This post follows a 66-residue, two-helix minibinder against YbeY, a bacterial endoribonuclease that takes part in ribosomal RNA maturation. Every structure here is a computed model, and each variant is judged by how its predicted interface compares; nothing was measured.

Target, YbeY: MDLWLEVDDDLASAELAGVPGEQDVARWADAALTALAATDPALAGELELAVRVVGEAESRQLNHDYRGKDKSTNVLSFPAELPEEVLAELPQRPLGDLVICAPVVAREAAEQGKPLAAHWAHMVVHGVLHLTGHDHIEAADAAVMEPLEIAILAELGWDNPYDDDEDAGAGADSDAARPAGSHE

Starting design: GRRARRRRLKAEKRMILYAAEANYLMYKEAMREAGGGGERREIERAFMAVLEVLLEELRATLEAMQ

Modelled complex:
């Protein structure tokens, strides 16, 4: 797939530490899309993805504007807002945008005792799965998404991110939501 | 150079896609508020006219990137 990666100008040097490069983001997104293409023919062709790396202020603003939540979050997903018949005919199908908050990802990785790169890979994979859930197939429920994320991350060489059942009071879950402007 | 040109074309592609998405969102909102079949047909015609221009531009940009 074709990746557009943009890192906001206003991130401090400490916030930029461990932000993955274009090759790593593309590799992680490709792994997720390859797994999804096995059961979704809309994903079989050339695909395009935009990823924006932001700080907490921008993440908070977007989460408030599109989800009504006045707090920063790890990843927001914005599926491409075009009719399916248009998307299907493009030479390069746009998936939409991921907005990933670097300081939140770093904090969560530290709190959960995870390698920072592993948590970044999980956020990219998780975001891609959410982007594709609105375009073609009803979004897989959590019982389907978590095993798929585990399998994709294992292929990339990463441990199960849901090990130790983090619902027992661990830090914030990774999350992706639709833009408020696109509804539902 | 060649790398700079490709990045400009990718940025142009992104802007065309954003414009097409904005046009579609405006269409959906207008259709939600439309009162009758005549108004709905007019909204659809306006949406398709703008969309066709943007898609032609998008295809031209993608060809230029090759």
């Amino acid at each position: 797939m074709d990746l557009w990666l943009e890192v906001d100008d206003d991130l401090a040097s400490a916030e930029l530490a461990g932000v993955p490069g274009e090759q790593d983001v593309a590799r992680w997104a490709d792994a997720a899309l390859t797994a999804l293409a096995a059961t979704d023919p809309a994903l079989a062709g050339e695909l395009e993805l935009a990823v924006r790396v932001v700080g907490e202020a921008e993440s908070r603003q977007l989460n408030h504007d599109y989800r009504g939540k006045d707090k920063s979050t790890n990843v927001l997903s914005f599926p491409a807002e075009l009719p399916e018949e248009v998307l299907a005919e493009l030479p390069q199908r746009p998936l939409g945008d991921l907005v990933i908050c670097a300081p939140v990802v770093a904090r969560e990785a530290a709190e959960q005792g995870k390698p920072l790169a592993a948590h970044w890979a999980h956020m990219v994979v998780h975001g891609v799965l959410h982007l594709t859930g609105h375009d073609h197939i009803e979004a897989a429920d959590a019982a389907v998404m978590e095993p798929l994320e585990i399998a994709i991350l294992a292929e990339l060489g990463w441990d199960n991110p849901y090990d130790d059942d983090e619902d027992a009071g661990a830090g914030a879950d990774s999350d992706a939501a639709r833009p408020a402007g696109s509804h539902e | 150079g060649r790398r700079a040109r490709r990045r400009r074309l990718k940025a142009e592609k992104r802007m065309i896609l954003y414009a097409a998405e904005a046009n579609y969102l405006m269409y959906k909102e207008a259709m939600r508020e439309a009162g009758g079949g005549g108004e709905r047909r007019e909204i659809e015609r306006a949406f398709m006219a703008v969309l066709e221009v943007l898609l032609e531009e998008l295809r031209a940009t993608l060809e230029a990137m090759q």

The starting design lays its first helix across the target. At one end, Arg7, Lys10 and Ala11 sit against the target's Trp4, and Lys10 and Lys13 form salt bridges with Asp2. In the middle, Arg14 pairs with Glu48 and Asp97, and Leu17 touches Pro94. Further along, Glu21, Tyr24, Leu25 and Lys28 meet the loop around Glu81. The second helix adds a few hydrophobic contacts: Phe47 on Pro83, Leu55 on Val86 and Leu62 on Pro91. This design serves as the baseline.

### Ala20Met/Glu29Arg

Q: In the first helix, the binder's Ala20 only grazes the target's Leu82, and Glu29 has no steady contact. Would the Ala20Met/Glu29Arg variant bind the target weaker than the baseline, or stronger?

A: Probably neither; the two are predicted to be roughly equal, so the baseline stays. Met20 reaches Leu82 and Leu90, but Leu55 loses Val86, which may offset the gain. Arg29 still touches nothing steadily.

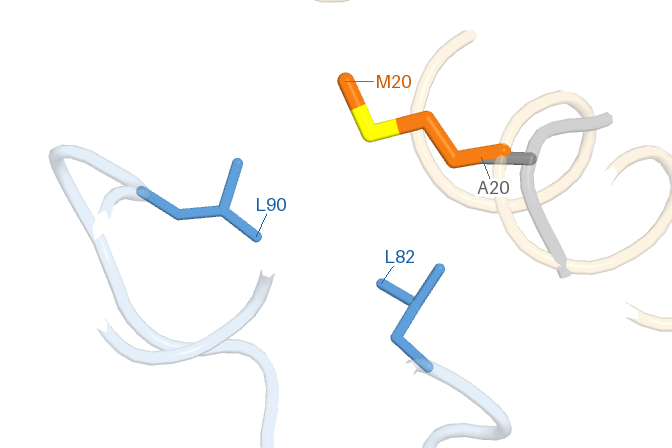
Ala20Met beside the target's Leu82 and Leu90, with the old side chain in gray, the new one in orange and target residues in blue. Dashes in these pictures mark polar contacts in a single prediction; only those that persist from model to model count as bonds in the text.

### Glu21Ala/Arg32Gly

Q: Glu21 touches the target's Ala80 and Glu81 and hydrogen-bonds to the backbone of Glu81, though it also sits near Asp97, a like charge. Arg32 lightly brushes His183. Does Glu21Ala/Arg32Gly compromise binding?

A: Yes, it is predicted to, and the baseline is kept. Ala21 still touches Glu81, but its side chain cannot make the hydrogen bond. That loss is a likely contributor, though Gly32 also gives up a faint contact.

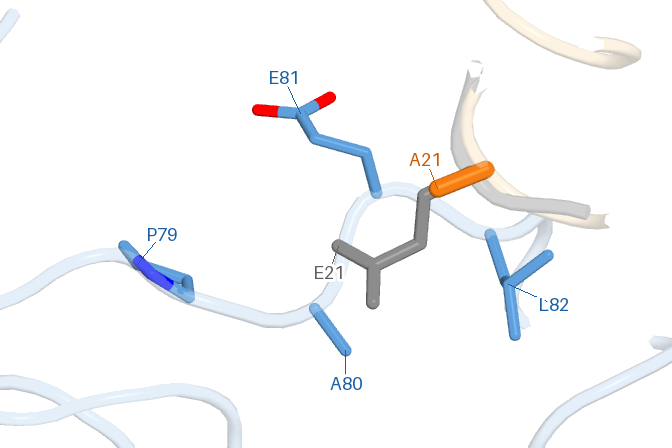
Glu21Ala near the target's Pro79, Ala80, Glu81 and Leu82.

### Leu17Thr/Leu25Met

Q: Leu17 packs against the target's Pro94, and Leu25 against Glu81. Claim: the Leu17Thr/Leu25Met variant and the baseline bind about equally. True or false?

A: False; the variant is predicted to bind worse and is not carried forward. Both new residues keep their old partners. Nearby, Arg14 loses Glu48 while Lys13 gains a salt bridge with it. Thr17 is smaller and more polar than leucine, which may weaken the packing, but the contacts don't settle the matter.

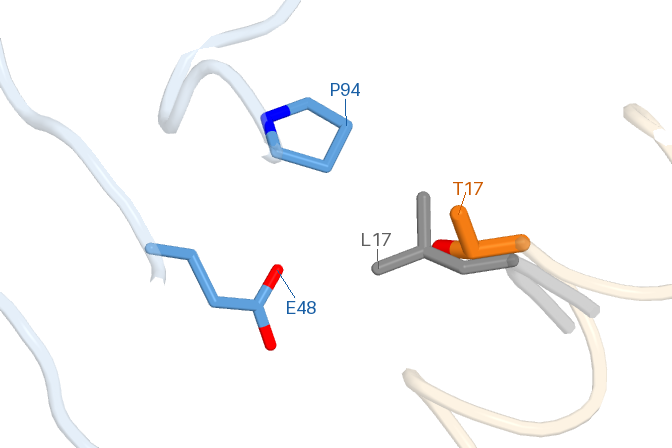
Leu17Thr with the target's Glu48 and Pro94.

### Lys13Asp/Leu55Ile

Q: Lys13 has a salt bridge with the target's Asp2, a hydrogen bond to Gln92 and contact with Glu48. Leu55, on the second helix, packs on Val86. Is this binder improved by Lys13Asp/Leu55Ile?

A: It appears not; predicted binding worsens, and the baseline stands. Asp13 has no steady contact, while Ile55 still meets Val86. The binder shifts, and Lys10 loses its salt bridge with Asp2. Placing a negative charge near Asp2 and Glu48 is a plausible cause.

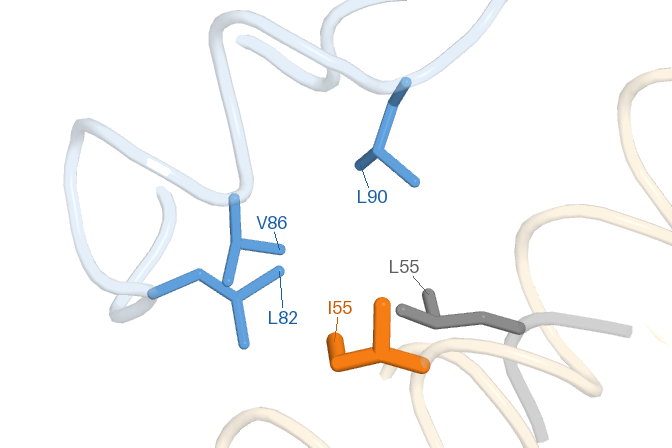
Leu55Ile with the target's Leu82, Val86 and Leu90.

### Lys13Glu/Leu55Pro

Q: The same two positions change again, from the same starting contacts. Relative to the baseline, would Lys13Glu/Leu55Pro be expected to raise or lower binding?

A: Lower it, by a large predicted margin, so the baseline is unchanged. The model finds no placement it trusts, leaving no new contacts to read. Proline tends to disrupt helices, and Glu13 again reverses a useful charge; either could contribute.

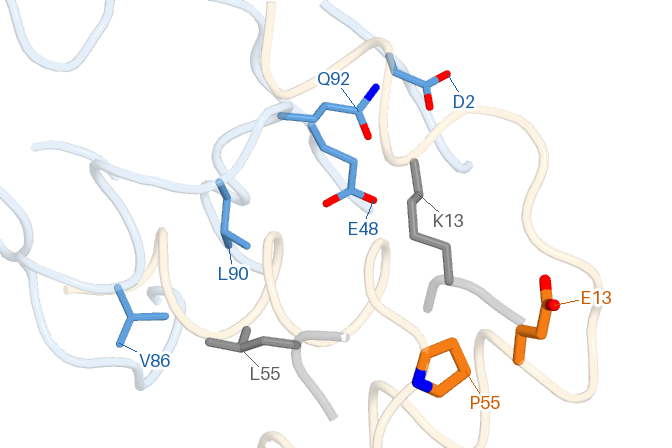
Lys13Glu/Leu55Pro, the variant laid onto the earlier design's pose, with the target's Asp2, Glu48, Val86, Leu90 and Gln92.

### Lys10Trp/Lys28Asp

Q: Lys10 pairs with the target's Asp2, hydrogen-bonds to the backbone of Leu3 and lies on Trp4. Lys28 pairs with Glu81. After the Lys10Trp/Lys28Asp mutations, does binding go down?

A: Yes, it is predicted to go down, and the baseline remains. The binder adopts a different pose in which Trp10 touches Trp4, Arg52, Asp97 and Val99 and hydrogen-bonds to Asp97. Asp28 holds nothing steadily. Losing two lysine salt bridges may outweigh the new aromatic contacts.

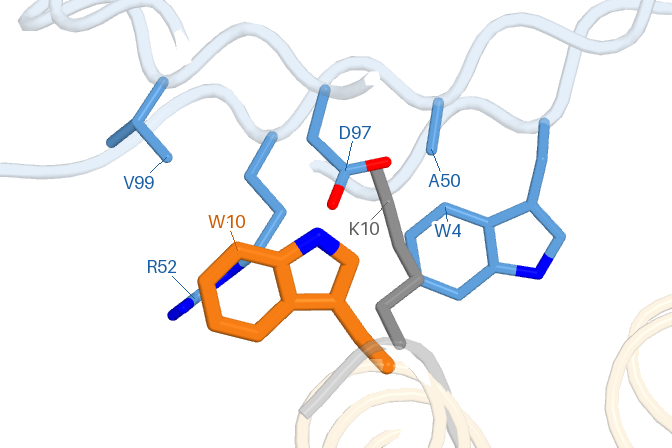
Lys10Trp, the old binder laid onto the new pose, with the target's Trp4, Ala50, Arg52, Asp97 and Val99.

### Lys10Arg/Leu17Ala

Q: Lys10 changes once more, from the same contacts to the target's Asp2, Leu3 and Trp4, alongside Leu17 on Pro94. Would the Lys10Arg/Leu17Ala variant bind the target weaker than the baseline, or stronger?

A: Much weaker, according to the prediction; the baseline holds. No trustworthy pose emerges, so the contacts cannot explain why. Arg10 keeps the positive charge, while Ala17 offers less hydrophobic surface, but neither can be singled out.

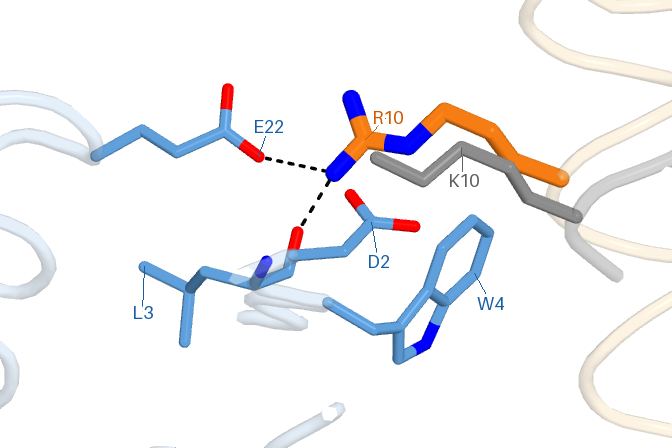
Lys10Arg near the target's Asp2, Leu3, Trp4 and Glu22.

### Tyr24Phe/Leu55Asp

Q: Tyr24 lies against the target's Glu81, Leu82 and Pro83; Leu55 packs on Val86. Does Tyr24Phe/Leu55Asp compromise binding relative to the baseline?

A: Yes, it is expected to, and the baseline stays. Phe24 keeps all three of Tyr24's contacts. Asp55 leaves Val86 and only skims Glu89, Leu90 and Pro91. A negative charge beside Glu89 is a reasonable suspect.

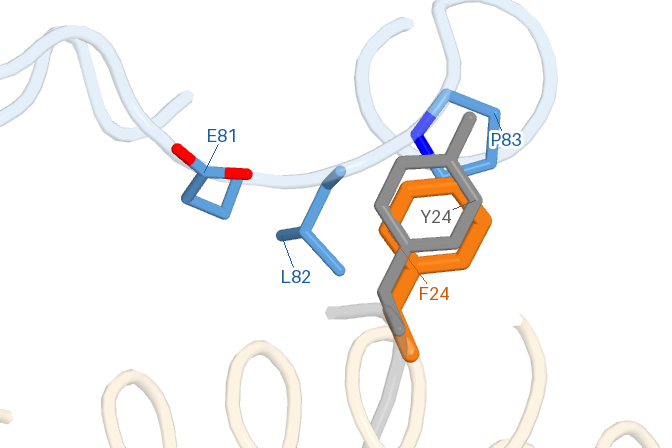
Tyr24Phe with the target's Glu81, Leu82 and Pro83.

### Leu55Lys/Glu56Ser

Q: Leu55 still packs on the target's Val86, and its neighbor Glu56 has no steady contact. Claim: the Leu55Lys/Glu56Ser variant and the baseline bind about equally. True or false?

A: False; the variant is predicted to bind far better and becomes the new baseline. Lys55 now lies against the target's Glu85 and Glu89, while Ser56 touches nothing steadily. Opposite charge probably helps at position 55. Elsewhere, Leu17 reaches Leu90, Leu51 reaches Glu85, and Lys13 trades Asp2 for a salt bridge with Glu48.

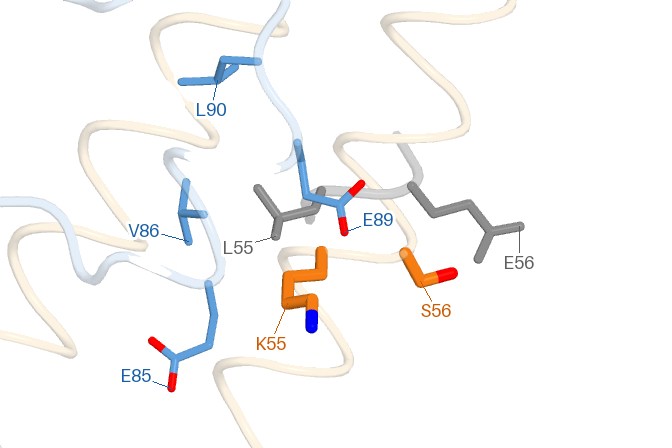
Leu55Lys/Glu56Ser with the target's Glu85, Val86, Glu89 and Leu90.

### Leu25Lys/Lys28Trp

Q: In the new baseline, Leu25 packs on the target's Glu81 and Lys28 forms a salt bridge with it. Is this binder improved by Leu25Lys/Lys28Trp?

A: It appears not; predicted binding hardly changes, and the baseline is retained. Neither new residue has a steady contact, though Glu21 gains Leu82. The contacts don't show why these losses cost so little.

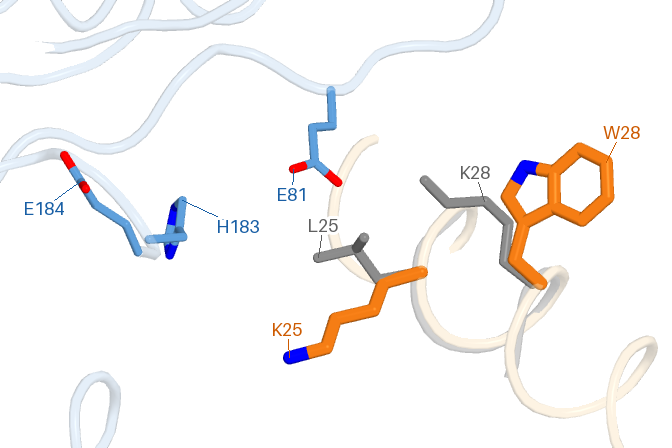
Leu25Lys/Lys28Trp near the target's Glu81, His183 and Glu184.

### Tyr18Asn/Leu25Tyr

Q: Tyr18 packs on and hydrogen-bonds to the target's Asp97, and Leu25 touches Glu81. Relative to the baseline, would Tyr18Asn/Leu25Tyr be expected to raise or lower binding?

A: Lower it, most likely; the baseline stays. Both replacements lose steady contact. Asn18 is shorter and lacks the aromatic ring, which may explain the lost grip on Asp97, but Tyr25 could share the blame.

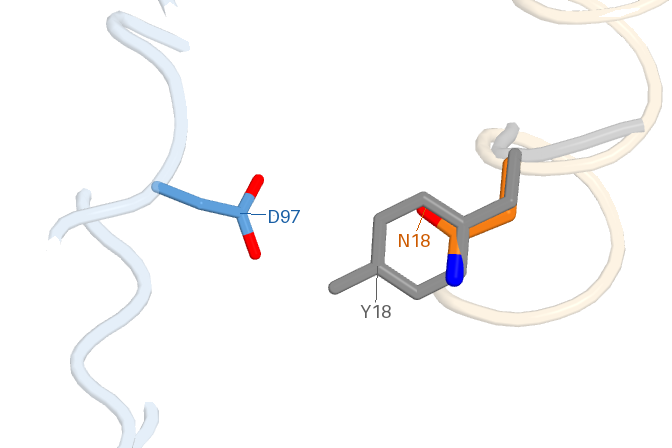
Tyr18Asn beside the target's Asp97.

### Arg7Glu/Lys28Met

Q: Arg7 packs on the target's Trp4 and hydrogen-bonds to the backbone of Leu5; Lys28 pairs with Glu81. After the Arg7Glu/Lys28Met mutations, is binding going down?

A: Yes, sharply, by the model's estimate, so the baseline is kept. Glu7 loses both partners and sits near the target's Glu22, a like charge. That repulsion probably hurts, while Met28 also gives up a salt bridge.

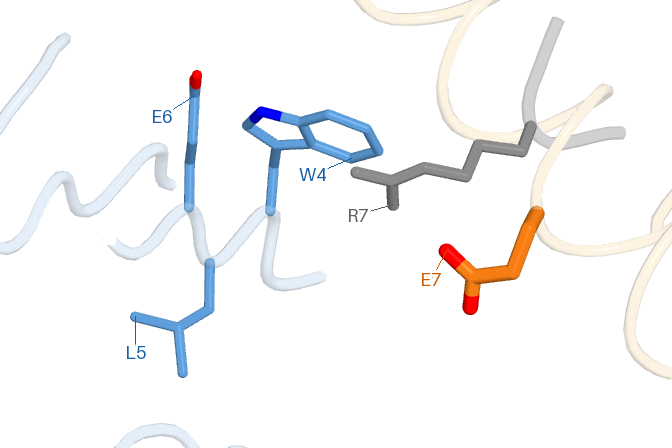
Arg7Glu with the target's Trp4, Leu5 and Glu6.

### Ala11Ile/Phe47Tyr

Q: Ala11 packs on the target's Trp4, and Phe47 on Pro83. Would the Ala11Ile/Phe47Tyr variant bind the target weaker than the baseline, or stronger?

A: Probably neither; the prediction is about level, and the baseline does not move. Ile11 keeps Trp4, while Tyr47 barely meets Pro83. Arg7 also loses its hydrogen bond to Leu5. Extra bulk at position 11 brings no evident gain.

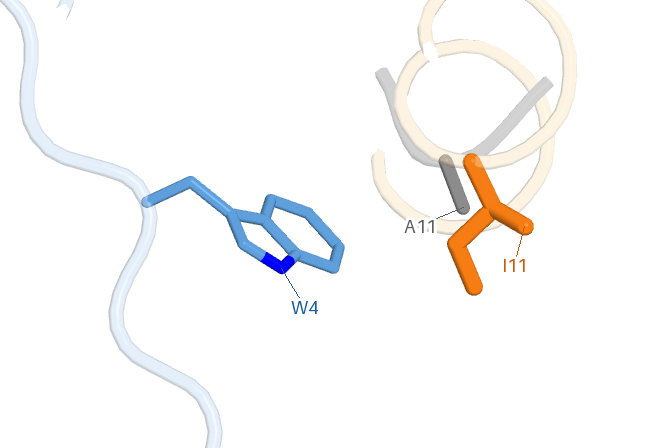
Ala11Ile against the target's Trp4.

### Ala20Val/Met48Arg

Q: Ala20 makes only slight contact with the target's Leu82, Pro83 and Val86, and Met48 has no steady partner. Does Ala20Val/Met48Arg compromise binding?

A: No, it's a predicted improvement and becomes the new baseline. Val20 packs on all three hydrophobic neighbors, and Arg48 forms a salt bridge with Glu85. Lys55 now pairs with both Glu85 and Glu89, though Phe47 loses Pro83. Greasy contact and added positive charge both plausibly help; their shares can't be separated.

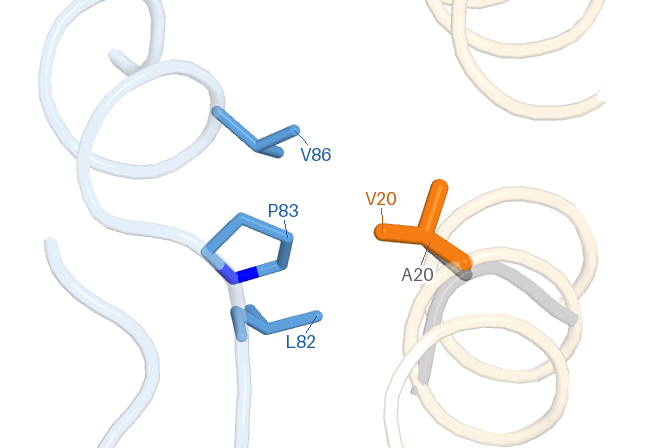
Ala20Val with the target's Leu82, Pro83 and Val86.

### Glu52Asn/Lys55Asn

Q: Glu52 sits near the target's Glu85, a like charge, while Lys55 pairs with Glu85 and Glu89. Claim: the Glu52Asn/Lys55Asn variant and the baseline bind about equally. True or false?

A: False; the variant is predicted to bind far worse, and the baseline is kept. The pose shifts. Asn55 hydrogen-bonds to the backbone of Glu89 but, being neutral, cannot replace the salt bridges. Removing Glu52's like charge evidently doesn't make up for the damage.

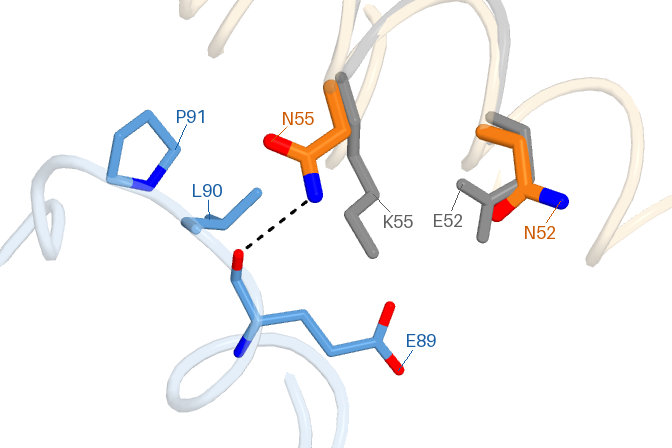
Glu52Asn/Lys55Asn, the old binder laid onto the new pose, with the target's Glu89, Leu90 and Pro91.

### Where the design ends up

The overall best is the baseline carrying Leu55Lys/Glu56Ser and Ala20Val/Met48Arg, predicted to bind far better than the starting design.

Final design: GRRARRRRLKAEKRMILYAVEANYLMYKEAMREAGGGGERREIERAFRAVLEVLKSELRATLEAMQ

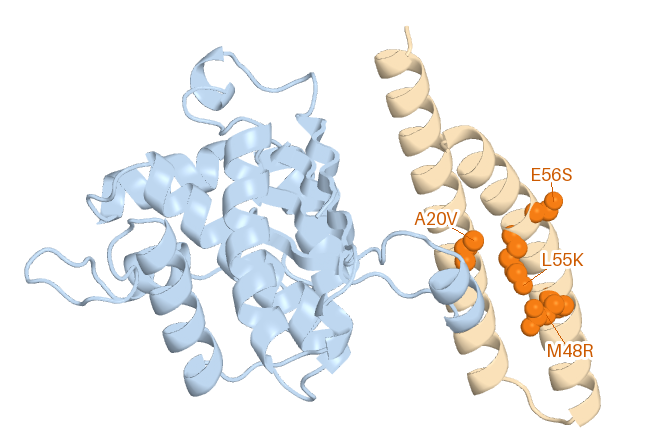
The whole final complex, with the target in pale blue, the binder in pale orange and the side chains that differ from the start as orange spheres.

### What this target wants from a binder

The predictions favor positive charge facing the target's acidic helix. Position 55 is the clearest case: lysine near Glu85 and Glu89 does well, while isoleucine, proline, aspartate and asparagine all appear in variants that are predicted to do worse. Arg48 extends the same pattern. Each result involved a paired mutation, so the evidence is consistent but not isolated.

At the other end, the predictions favor keeping Arg7, Lys10 and Lys13 near Trp4, Asp2 and Glu48. Acidic replacements at 7 and 13 fare badly. Even arginine at 10 appears in a pair predicted to do far worse, so positive charge alone may not be enough there.

Between these ends, a modest hydrophobic residue suits position 20, where valine meets Leu82, Pro83 and Val86; methionine gave no net predicted gain. Leu17, Tyr18 and Glu21 look worth keeping, for hydrophobic contact, contact with Asp97 and a hydrogen bond to Glu81's backbone, respectively. Positions 25 and 28 are less clear: losing their contacts with Glu81 was tolerated in one pair but came with a predicted loss of binding in others.

Above all, the predictions favor avoiding added negative charge near the target's acidic residues, and avoiding proline within the binder's helices.